Antibody Fv mutations against a Thermodesulfobacteriota transcriptional regulator

A lone aspartate, set in a short loop, is the only acidic residue in an otherwise helical, leucine-rich site on this transcriptional regulator from Thermodesulfobacteriota. The sequence used may be just one domain of the protein. Every structure here was predicted and every verdict on binding was inferred from those predictions, with nothing measured.

Target: MSQRAVEHCIGRLITDDQFRRMAGVSLSRACLQAGIDLTPAEINLLSLLDLGSLAQVSLCLDPGLHRTARRVGQ

Starting Fv: VH: QVQLQQPGTELVKPGASVKLSCKASGYDFNMHEMHWVKQRPGQGLEWIGHILALLDLINYNEKFKRMATLTVDKSSSTAYMQLSSLTSEDSAVYYCARAKLGMAGAMDYWGQGTSVTVSS VL: EIQMTQTTSSLSASLGDRVTISCRASQDILEYLNWYQQKPDGTVKLLIYYTDVLYSGVPSRFSGSGSGTDYSLTISNLEQEDIATYFCQQKLSLVATFGGGTKLEIK

The predicted pose of the binder on its target:
Amino acid sequence: MSQRAVEHCIGRLITDDQFRRMAGVSLSRACLQAGIDLTPAEINLLSLLDLGSLAQVSLCLDPGLHRTARRVGQ
Amino acid sequence: QVQLQQPGTELVKPGASVKLSCKASGYDFNMHEMHWVKQRPGQGLEWIGHILALLDLINYNEKFKRMATLTVDKSSSTAYMQLSSLTSEDSAVYYCARAKLGMAGAMDYWGQGTSVTVSS
Amino acid sequence: EIQMTQTTSSLSASLGDRVTISCRASQDILEYLNWYQQKPDGTVKLLIYYTDVLYSGVPSRFSGSGSGTDYSLTISNLEQEDIATYFCQQKLSLVATFGGGTKLEIK
Repeated sequence: MSQRAVEHCIGRLITDDQFRRMAGVSLSRACLQAGIDLTPAEINLLSLLDLGSLAQVSLCLDPGLHRTARRVGQ
Repeated sequence: QVQLQQPGTELVKPGASVKLSCKASGYDFNMHEMHWVKQRPGQGLEWIGHILALLDLINYNEKFKRMATLTVDKSSSTAYMQLSSLTSEDSAVYYCARAKLGMAGAMDYWGQGTSVTVSS
Repeated sequence: EIQMTQTTSSLSASLGDRVTISCRASQDILEYLNWYQQKPDGTVKLLIYYTDVLYSGVPSRFSGSGSGTDYSLTISNLEQEDIATYFCQQKLSLVATFGGGTKLEIK
């Protein structure tokens, strides 16, 4: 459960520009909004990730791997 | 209450070394990056490098790599920067600053700075 | 290395004015741009992070905007305590860089 959530969070930080922007403000809030359940300890550890480096990796990915922002309940 | 305590002044002779301290309190020292920033009189801010105590992960601005060494003492929550082979161009205020987790690498608390004067 | 340029090094304005301070990056920094205030006594404080997010406790008269290579800090309704030097800083790369600073004076 926690392993799956960690993998989901890291993947989303690379592939989803909107999620990564929200994580720059608050990773905890970004995860809550995305339905990713992380413990406080996991949030603290994942907050060590350098979002600028992840954004640069995201630019190098095949465009088909990028997540398009989705509106919930338009 | 987050605090970063730095000594106010250091006087150093040309060619010598100095070890600057930054004592942190009020937060989990191991879980935040500590950054070091130089400011010469009347000049802008120059990033020197950072250290993440949890992993002993260190990154330097290439301009400072030959003369600056970053370390930490986890037991006293103190970050150190050693500056070696000093010249008059190294006379500056040196700040330590904590980066807040998840804030695009922003430095949310700064020490008061240590004024280093290199004179013959 | 990503260079940050604040073309205006010094700026004078009157109390109550709206002031805009510009910052330009040498390449797209994907909005990873922070603003700092340095008071005359040397005290440094974070104002805005991630281009437009106001740091806790910062007055709402401060705002940020920009994208790509062009960013700005706006101070509405200028007050006496806003006398300071303002620095932009990018953190897209592992090596953080600062702009040269813009000194704000009140006439």

Numbering is sequential along each chain and follows no antibody scheme. Binder residues carry VH or VL, and all others belong to the target. Each round mutated the reference, meaning the best design so far, and was compared with it.

In the starting model, VH lay against Asn44, Leu45, Ser47 and Leu48. VL covered the helix from Leu51 to Leu59 and a second patch from Arg21 to Val25, with salt bridges to Arg21 and to that aspartate, Asp50.

Round 1. VH L52I with VL Y50T weakened the modelled interaction, so the starting design remained the reference. VH Leu52 in CDR-H2 had rested on Leu48, and VL Tyr50 in CDR-L2 on Arg21 and Gly24. Both replacements branch close to the backbone, and threonine has far less reach than tyrosine. The variant could not be placed reliably on the target, so its contacts were unknown.

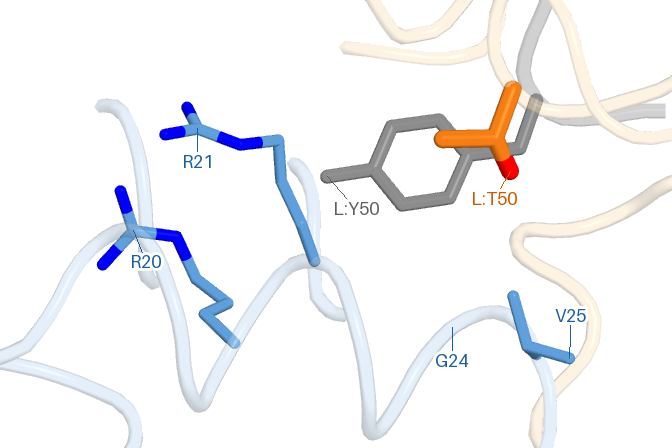
VL Y50T near Arg20, Arg21, Gly24 and Val25, with the old side chain in gray, the new one in orange and target residues in blue. Dashes in these pictures mark polar contacts in a single prediction; the text counts only contacts that most of the models share.

Round 2. VH L52D, L54A and L101F made binding less likely, by the model, and were dropped. VH Leu52 and VH Leu101 (CDR-H3) had both contacted Leu48, the latter also Ser47, while VH Leu54 only grazed Leu45 and Leu48. No trustworthy pose emerged. A charged aspartate beside Leu48 was a plausible liability, but the three effects could not be separated.

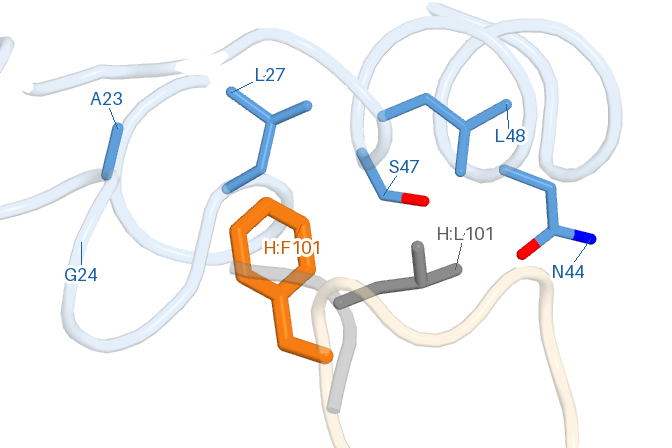
VH L101F with Ala23, Gly24, Asn44, Ser47 and Leu48.

Round 3. VL Y50S alone gave a weaker predicted interaction and was not kept. The new pose was uncertain. Serine retains a hydroxyl but not the ring that had lain over Arg21 and Gly24, so the ring probably mattered. Glycine leaves a flat spot on a helix that an aromatic face can cover well.

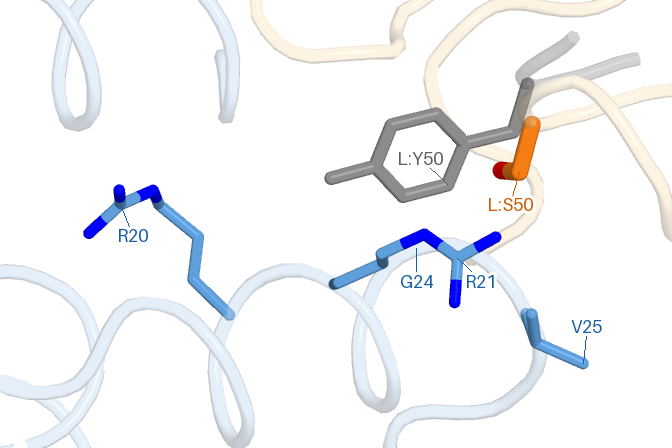
VL Y50S beside Arg20, Arg21, Gly24 and Val25.

Round 4. With VH L52I, VH M103V and VL Y32S, the model found binding less likely, and the reference stood. VL Tyr32 in CDR-L1 had covered Leu51, Gly52 and Ala55 and hydrogen-bonded to the Leu51 backbone. VH Leu52 had met Leu48, and VH Met103 had only brushed Gly24. Losing the ring may have been the largest cost, though three mutations and an unreliable pose left that open.

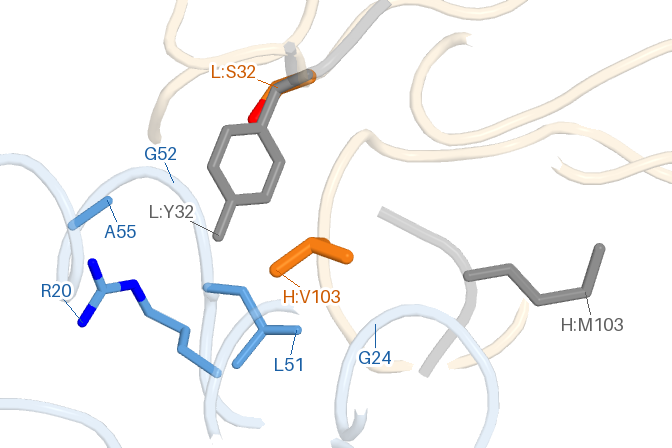
VH M103V and VL Y32S laid onto the earlier design's pose, with Arg20, Gly24, Leu51, Gly52 and Ala55.

Round 5. VH L54F, VH G102R and VL D52T lowered the predicted chance of binding and were discarded. VL Asp52 had formed a salt bridge with Arg21, which neutral threonine cannot do. VH Gly102 had sat lightly against Ala23 through Ser26 and against Ser47, where arginine might have been crowded, and VH Leu54 had been peripheral. Without a dependable pose, these remained guesses.

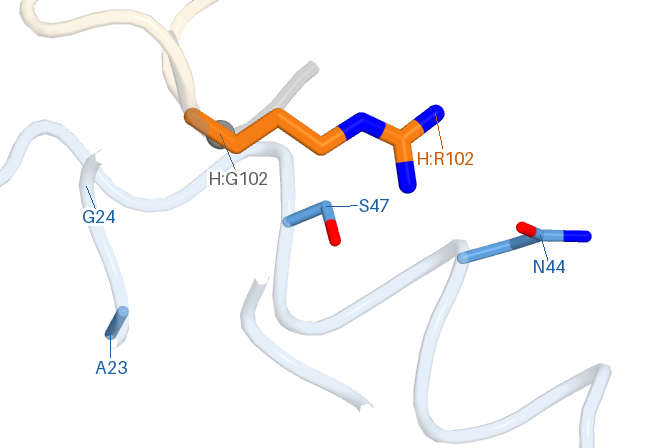
VH G102R among Ala23, Gly24, Asn44 and Ser47.

Round 6. VL S93A left the modelled interaction about the same and was not adopted. VL Ser93 in CDR-L3 had hardly reached Gln56, so its hydroxyl presumably contributed little, although the variant's own pose was uncertain.

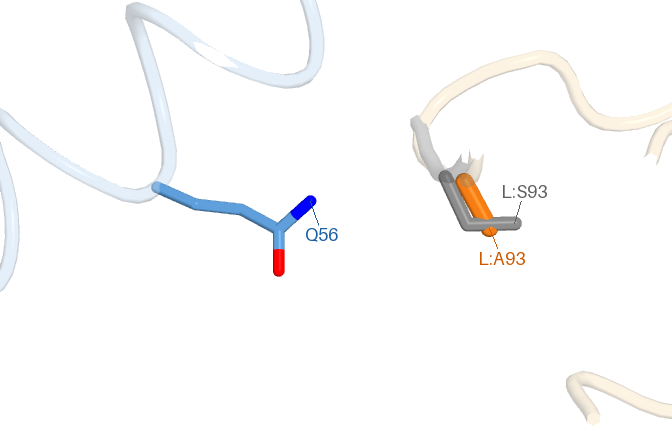
VL S93A next to Gln56.

Round 7. VL Y32F made the modelled interaction much stronger and became the reference. The ring still covered Leu51, Gly52 and Ala55, but the hydrogen bond to the Leu51 backbone went with the hydroxyl. Burying a hydroxyl means stripping away its water, and this bond may not have repaid that cost. The contacts alone did not explain the size of the gain.

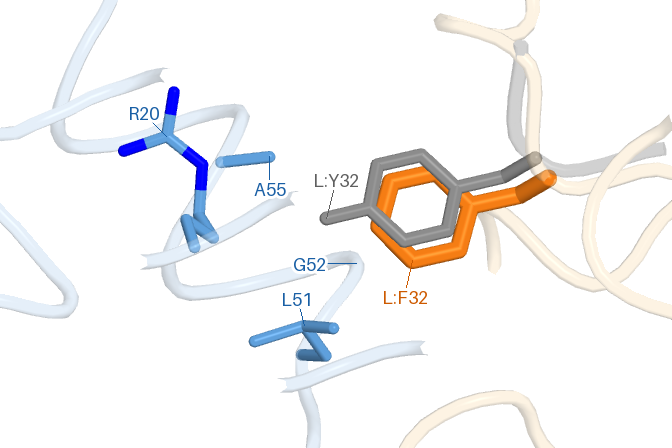
VL Y32F with Arg20, Leu51, Gly52 and Ala55.

Round 8. VL E31L plus VL L94P was more likely to bind, by the model, and both were carried forward. VL Glu31, originally salt-bridged to Arg21, made only marginal contact by this stage. Leucine settled against Arg21, presumably along the nonpolar part of its side chain. VL Pro94 lay against Asp50 as leucine had, and may have stiffened CDR-L3.

Elsewhere, VH Ala104 gained contact with Gly24, while VH Met31 lost Leu45, VH Leu101 lost Asn44, and VL Lys91 lost its salt bridge to Asp50. Neither mutation could be credited alone.

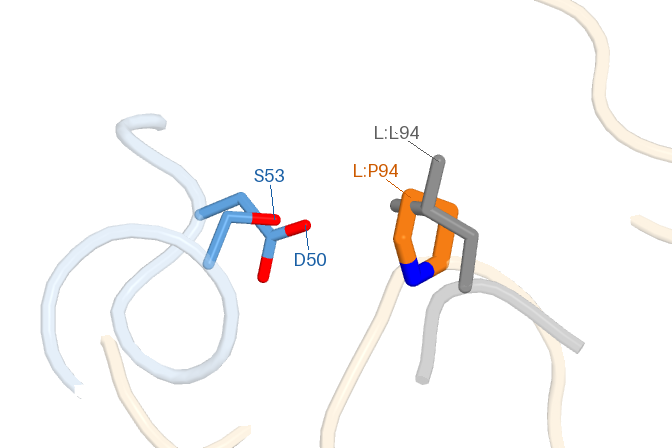
VL L94P beside Asp50 and Ser53.

Round 9. VH L101V, VH G102V and VL K91R strengthened the predicted interaction, giving a new reference. The old residues had done little: VH Leu101 skimmed Asn44, VH Gly102 skimmed Ser47, and VL Lys91 had no stable partner. Now VH Val101 fitted against Leu48 and Asp50, while VH Val102 contacted Ser47 and Leu51 and made a backbone-to-backbone hydrogen bond with Ser47. VL Arg91 restored the Asp50 salt bridge.

VH Met31 also picked up Leu45 and Leu48, and VL Tyr50 gained a hydrogen bond to Arg21 involving the backbone, while VH Met103 left Leu13, Leu27 and Ser47. Compact valines may have seated CDR-H3 better, and arginine pairs well with a carboxylate, but the gain belonged to the set.

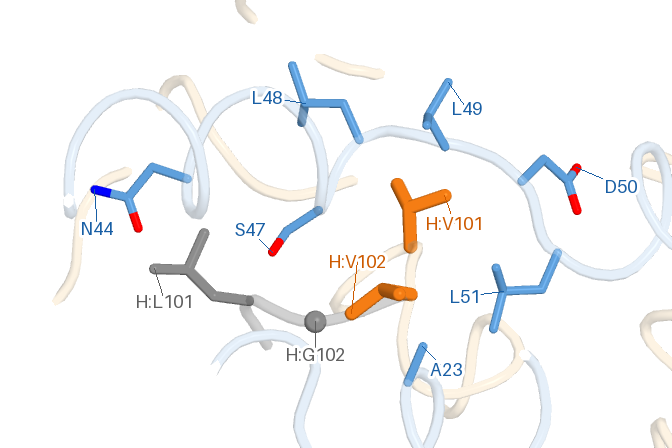
VH L101V and G102V with Ala23, Asn44 and Ser47 through Leu51.

Round 10. After VL F32P, predicted binding was far weaker, and phenylalanine stayed. No reliable pose was found. Proline could hardly replace an aromatic ring across Leu51, Gly52 and Ala55, and it may also have distorted CDR-L1.

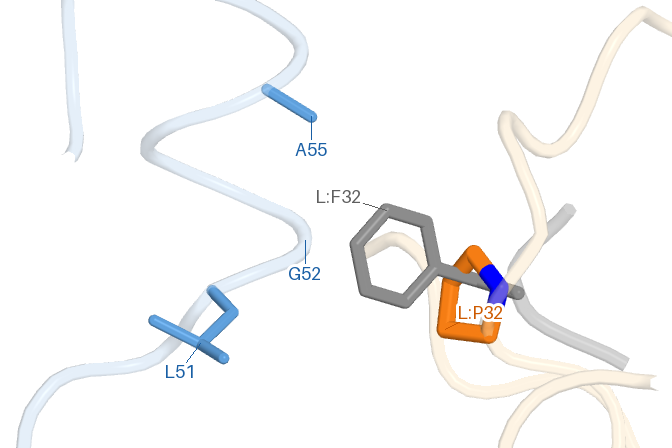
VL F32P near Leu51, Gly52 and Ala55.

Round 11. VL L30A and VL L92S together weakened the modelled interaction and were set aside. VL Leu30 had covered Ala55 and Leu59, which alanine scarcely reached. VL Leu92 had rested on Gly52 and Gln56, with a backbone hydrogen bond to Gln56, whereas serine made only a backbone-to-backbone bond with Ser53.

VL Asp28 gained contacts with Gln56 and Leu59, and VL Pro94 with Asp50. However, the VH Met31 contact with Leu45, the VH Val101 contact with Asp50 and the VH Val102 bond to Ser47 disappeared. The new contacts apparently did not make up for the lost ones.

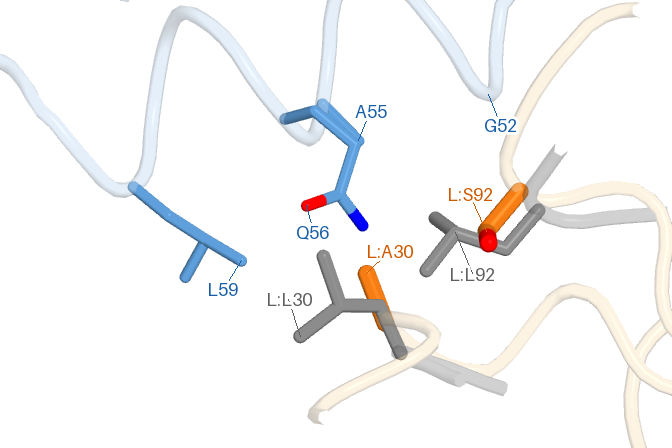
VL L30A and L92S along Gly52, Ala55, Gln56 and Leu59.

Round 12. VH L52I, this time alone, was less likely to bind in the model and was rejected. Isoleucine kept only a glancing contact with Leu48, and the VH Val102 bond to Ser47 was lost. Since the two side chains are isomers, the position of the branch seemed to matter.

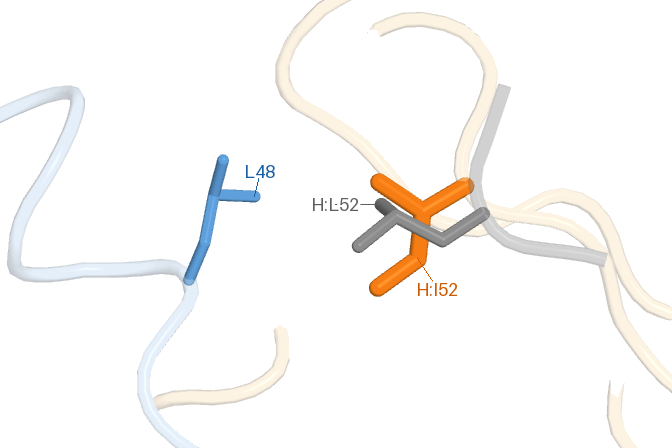
VH L52I beside Leu48.

Round 13. The predicted interaction became much weaker with VH L52Y, leaving the reference unchanged. Tyrosine still lay against Leu48, but the VH Val102 bond to Ser47 again disappeared. The larger ring may have shifted VH, though that lost bond could not by itself explain why tyrosine fared worse than isoleucine.

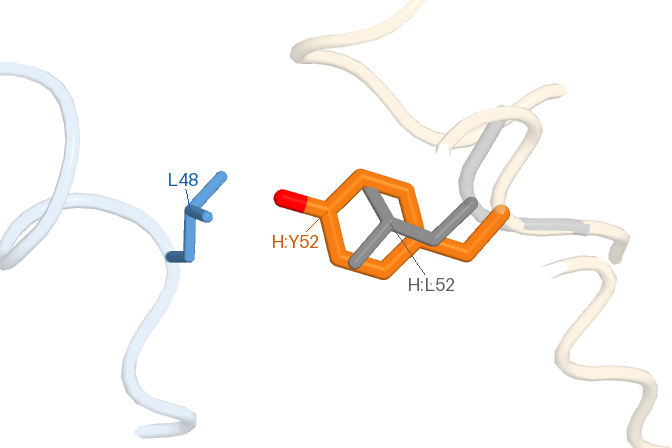
VH L52Y beside Leu48.

Round 14. VL L31I reduced the modelled likelihood of binding, so leucine was retained. Both residues contacted Arg21 and nothing else visibly changed, leaving the drop unexplained. Branching next to the backbone may have suited CDR-L1 less well.

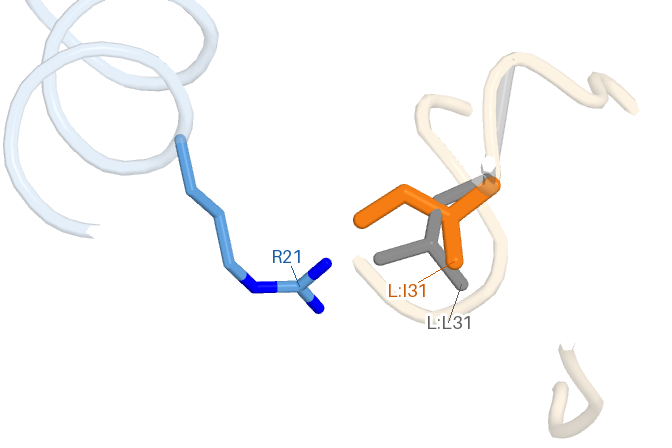
VL L31I next to Arg21.

Round 15. VH M31L made no real difference to predicted binding, and methionine stayed. VH Met31 in CDR-H1 had reached Asn44, Leu45 and Leu48, while leucine kept only Asn44. The other two contacts evidently counted for little.

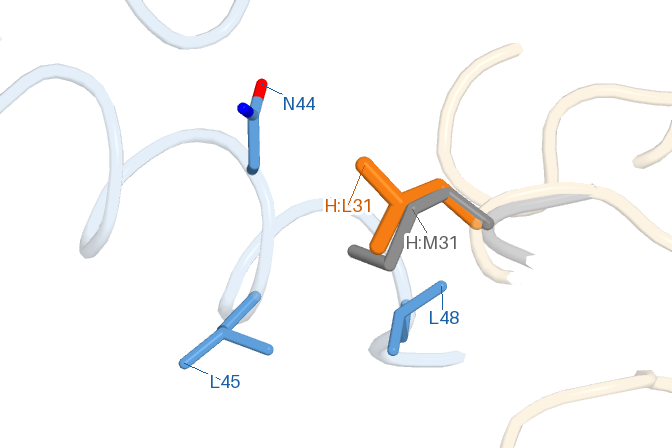
VH M31L with Asn44, Leu45 and Leu48.

Round 16. VL L30W with VL F32L was far less likely to bind, by the model, and went no further. VL Trp30 kept Leu59 but lost Ala55, and VL Leu32 kept Leu51 but lost Gly52 and Ala55. VL Tyr49 gained a hydrogen bond to the Val25 backbone, and VL Tyr50 reached Leu51. Uncovering the small residues of this helix probably outweighed those gains.

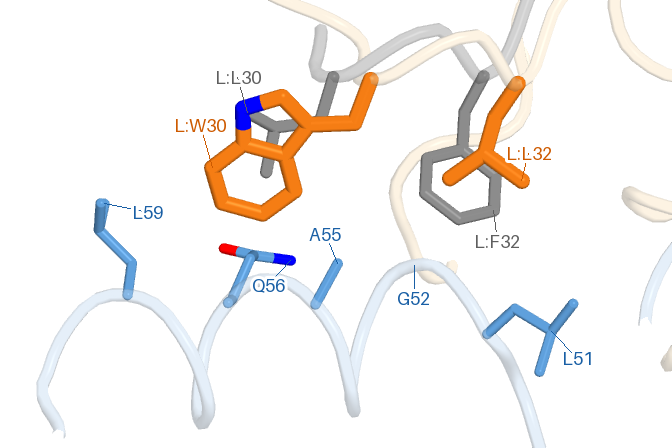
VL L30W and F32L along Leu51, Gly52, Ala55, Gln56 and Leu59.

Round 17. VH L54F, VL L31G and VL Y49M sharply weakened the modelled interaction and were not kept. VH Phe54 made fuller contact than leucine had, reaching Leu45 and Leu48. But VL Gly31 gave up Arg21, and framework residue VL Met49 lost tyrosine's light touch on Gly24 and Val25. VH Val102 also lost its Ser47 bond and its contact with Leu51. The added packing may have come at the expense of the fit elsewhere, though no single mutation could be blamed.

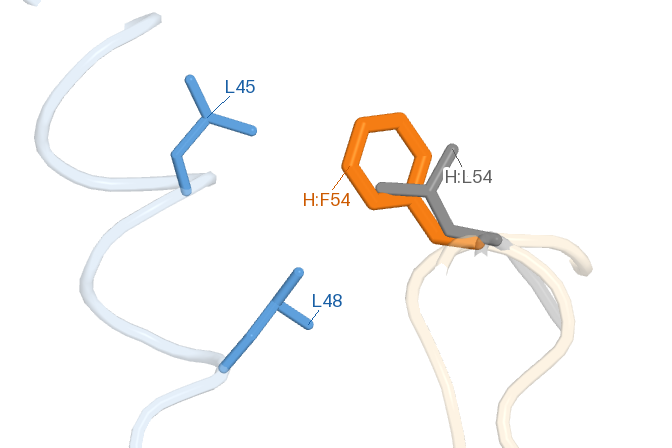
VH L54F with Leu45 and Leu48.

The best design was the one from round 9, carrying VH L101V and G102V with VL E31L, Y32F, K91R and L94P. Its interface was confidently predicted, and it was far more likely to bind than the start, by the model.

Final Fv: VH: QVQLQQPGTELVKPGASVKLSCKASGYDFNMHEMHWVKQRPGQGLEWIGHILALLDLINYNEKFKRMATLTVDKSSSTAYMQLSSLTSEDSAVYYCARAKVVMAGAMDYWGQGTSVTVSS VL: EIQMTQTTSSLSASLGDRVTISCRASQDILLFLNWYQQKPDGTVKLLIYYTDVLYSGVPSRFSGSGSGTDYSLTISNLEQEDIATYFCQQRLSPVATFGGGTKLEIK

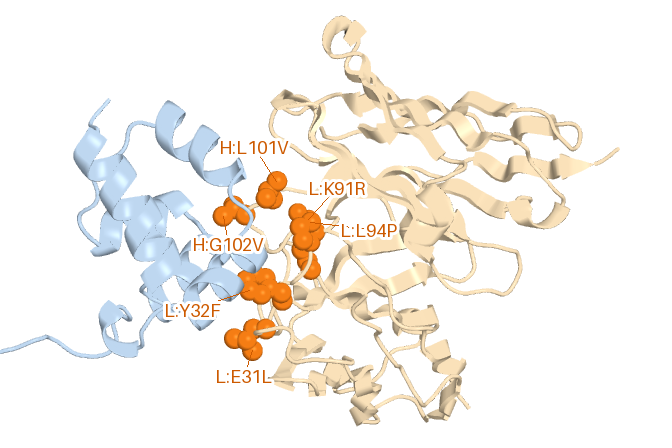
The final complex, with the target in pale blue, the binder in pale orange and side chains that differ from the start as orange spheres.

For this target, the predictions favored hydrophobic side chains of closely matched shape. The clearest case was phenylalanine at VL 32, over Leu51, Gly52 and Ala55, flanked by leucines at VL 30 and VL 92. Leu48 was best met by leucine at VH 52. Valines at VH 101 and VH 102 and arginine at VL 91 were favored as a set around Ser47 through Leu51, with the arginine pairing with Asp50. Around Arg21, the preferred design had leucine at VL 31, tyrosine at VL 50 and aspartate at VL 52, with VL Val53 on Val25. VH 31 and VL 93 tolerated the conservative swaps tried.

The predictions argued against giving up the rings at VL 32 or VL 50, keeping the hydroxyl at VL 32, shrinking VL 30 and VL 92 together, putting isoleucine at VL 31 or VH 52, or putting tyrosine at VH 52. They also tended to disfavor mutations that cost the backbone hydrogen bond between VH Val102 and Ser47.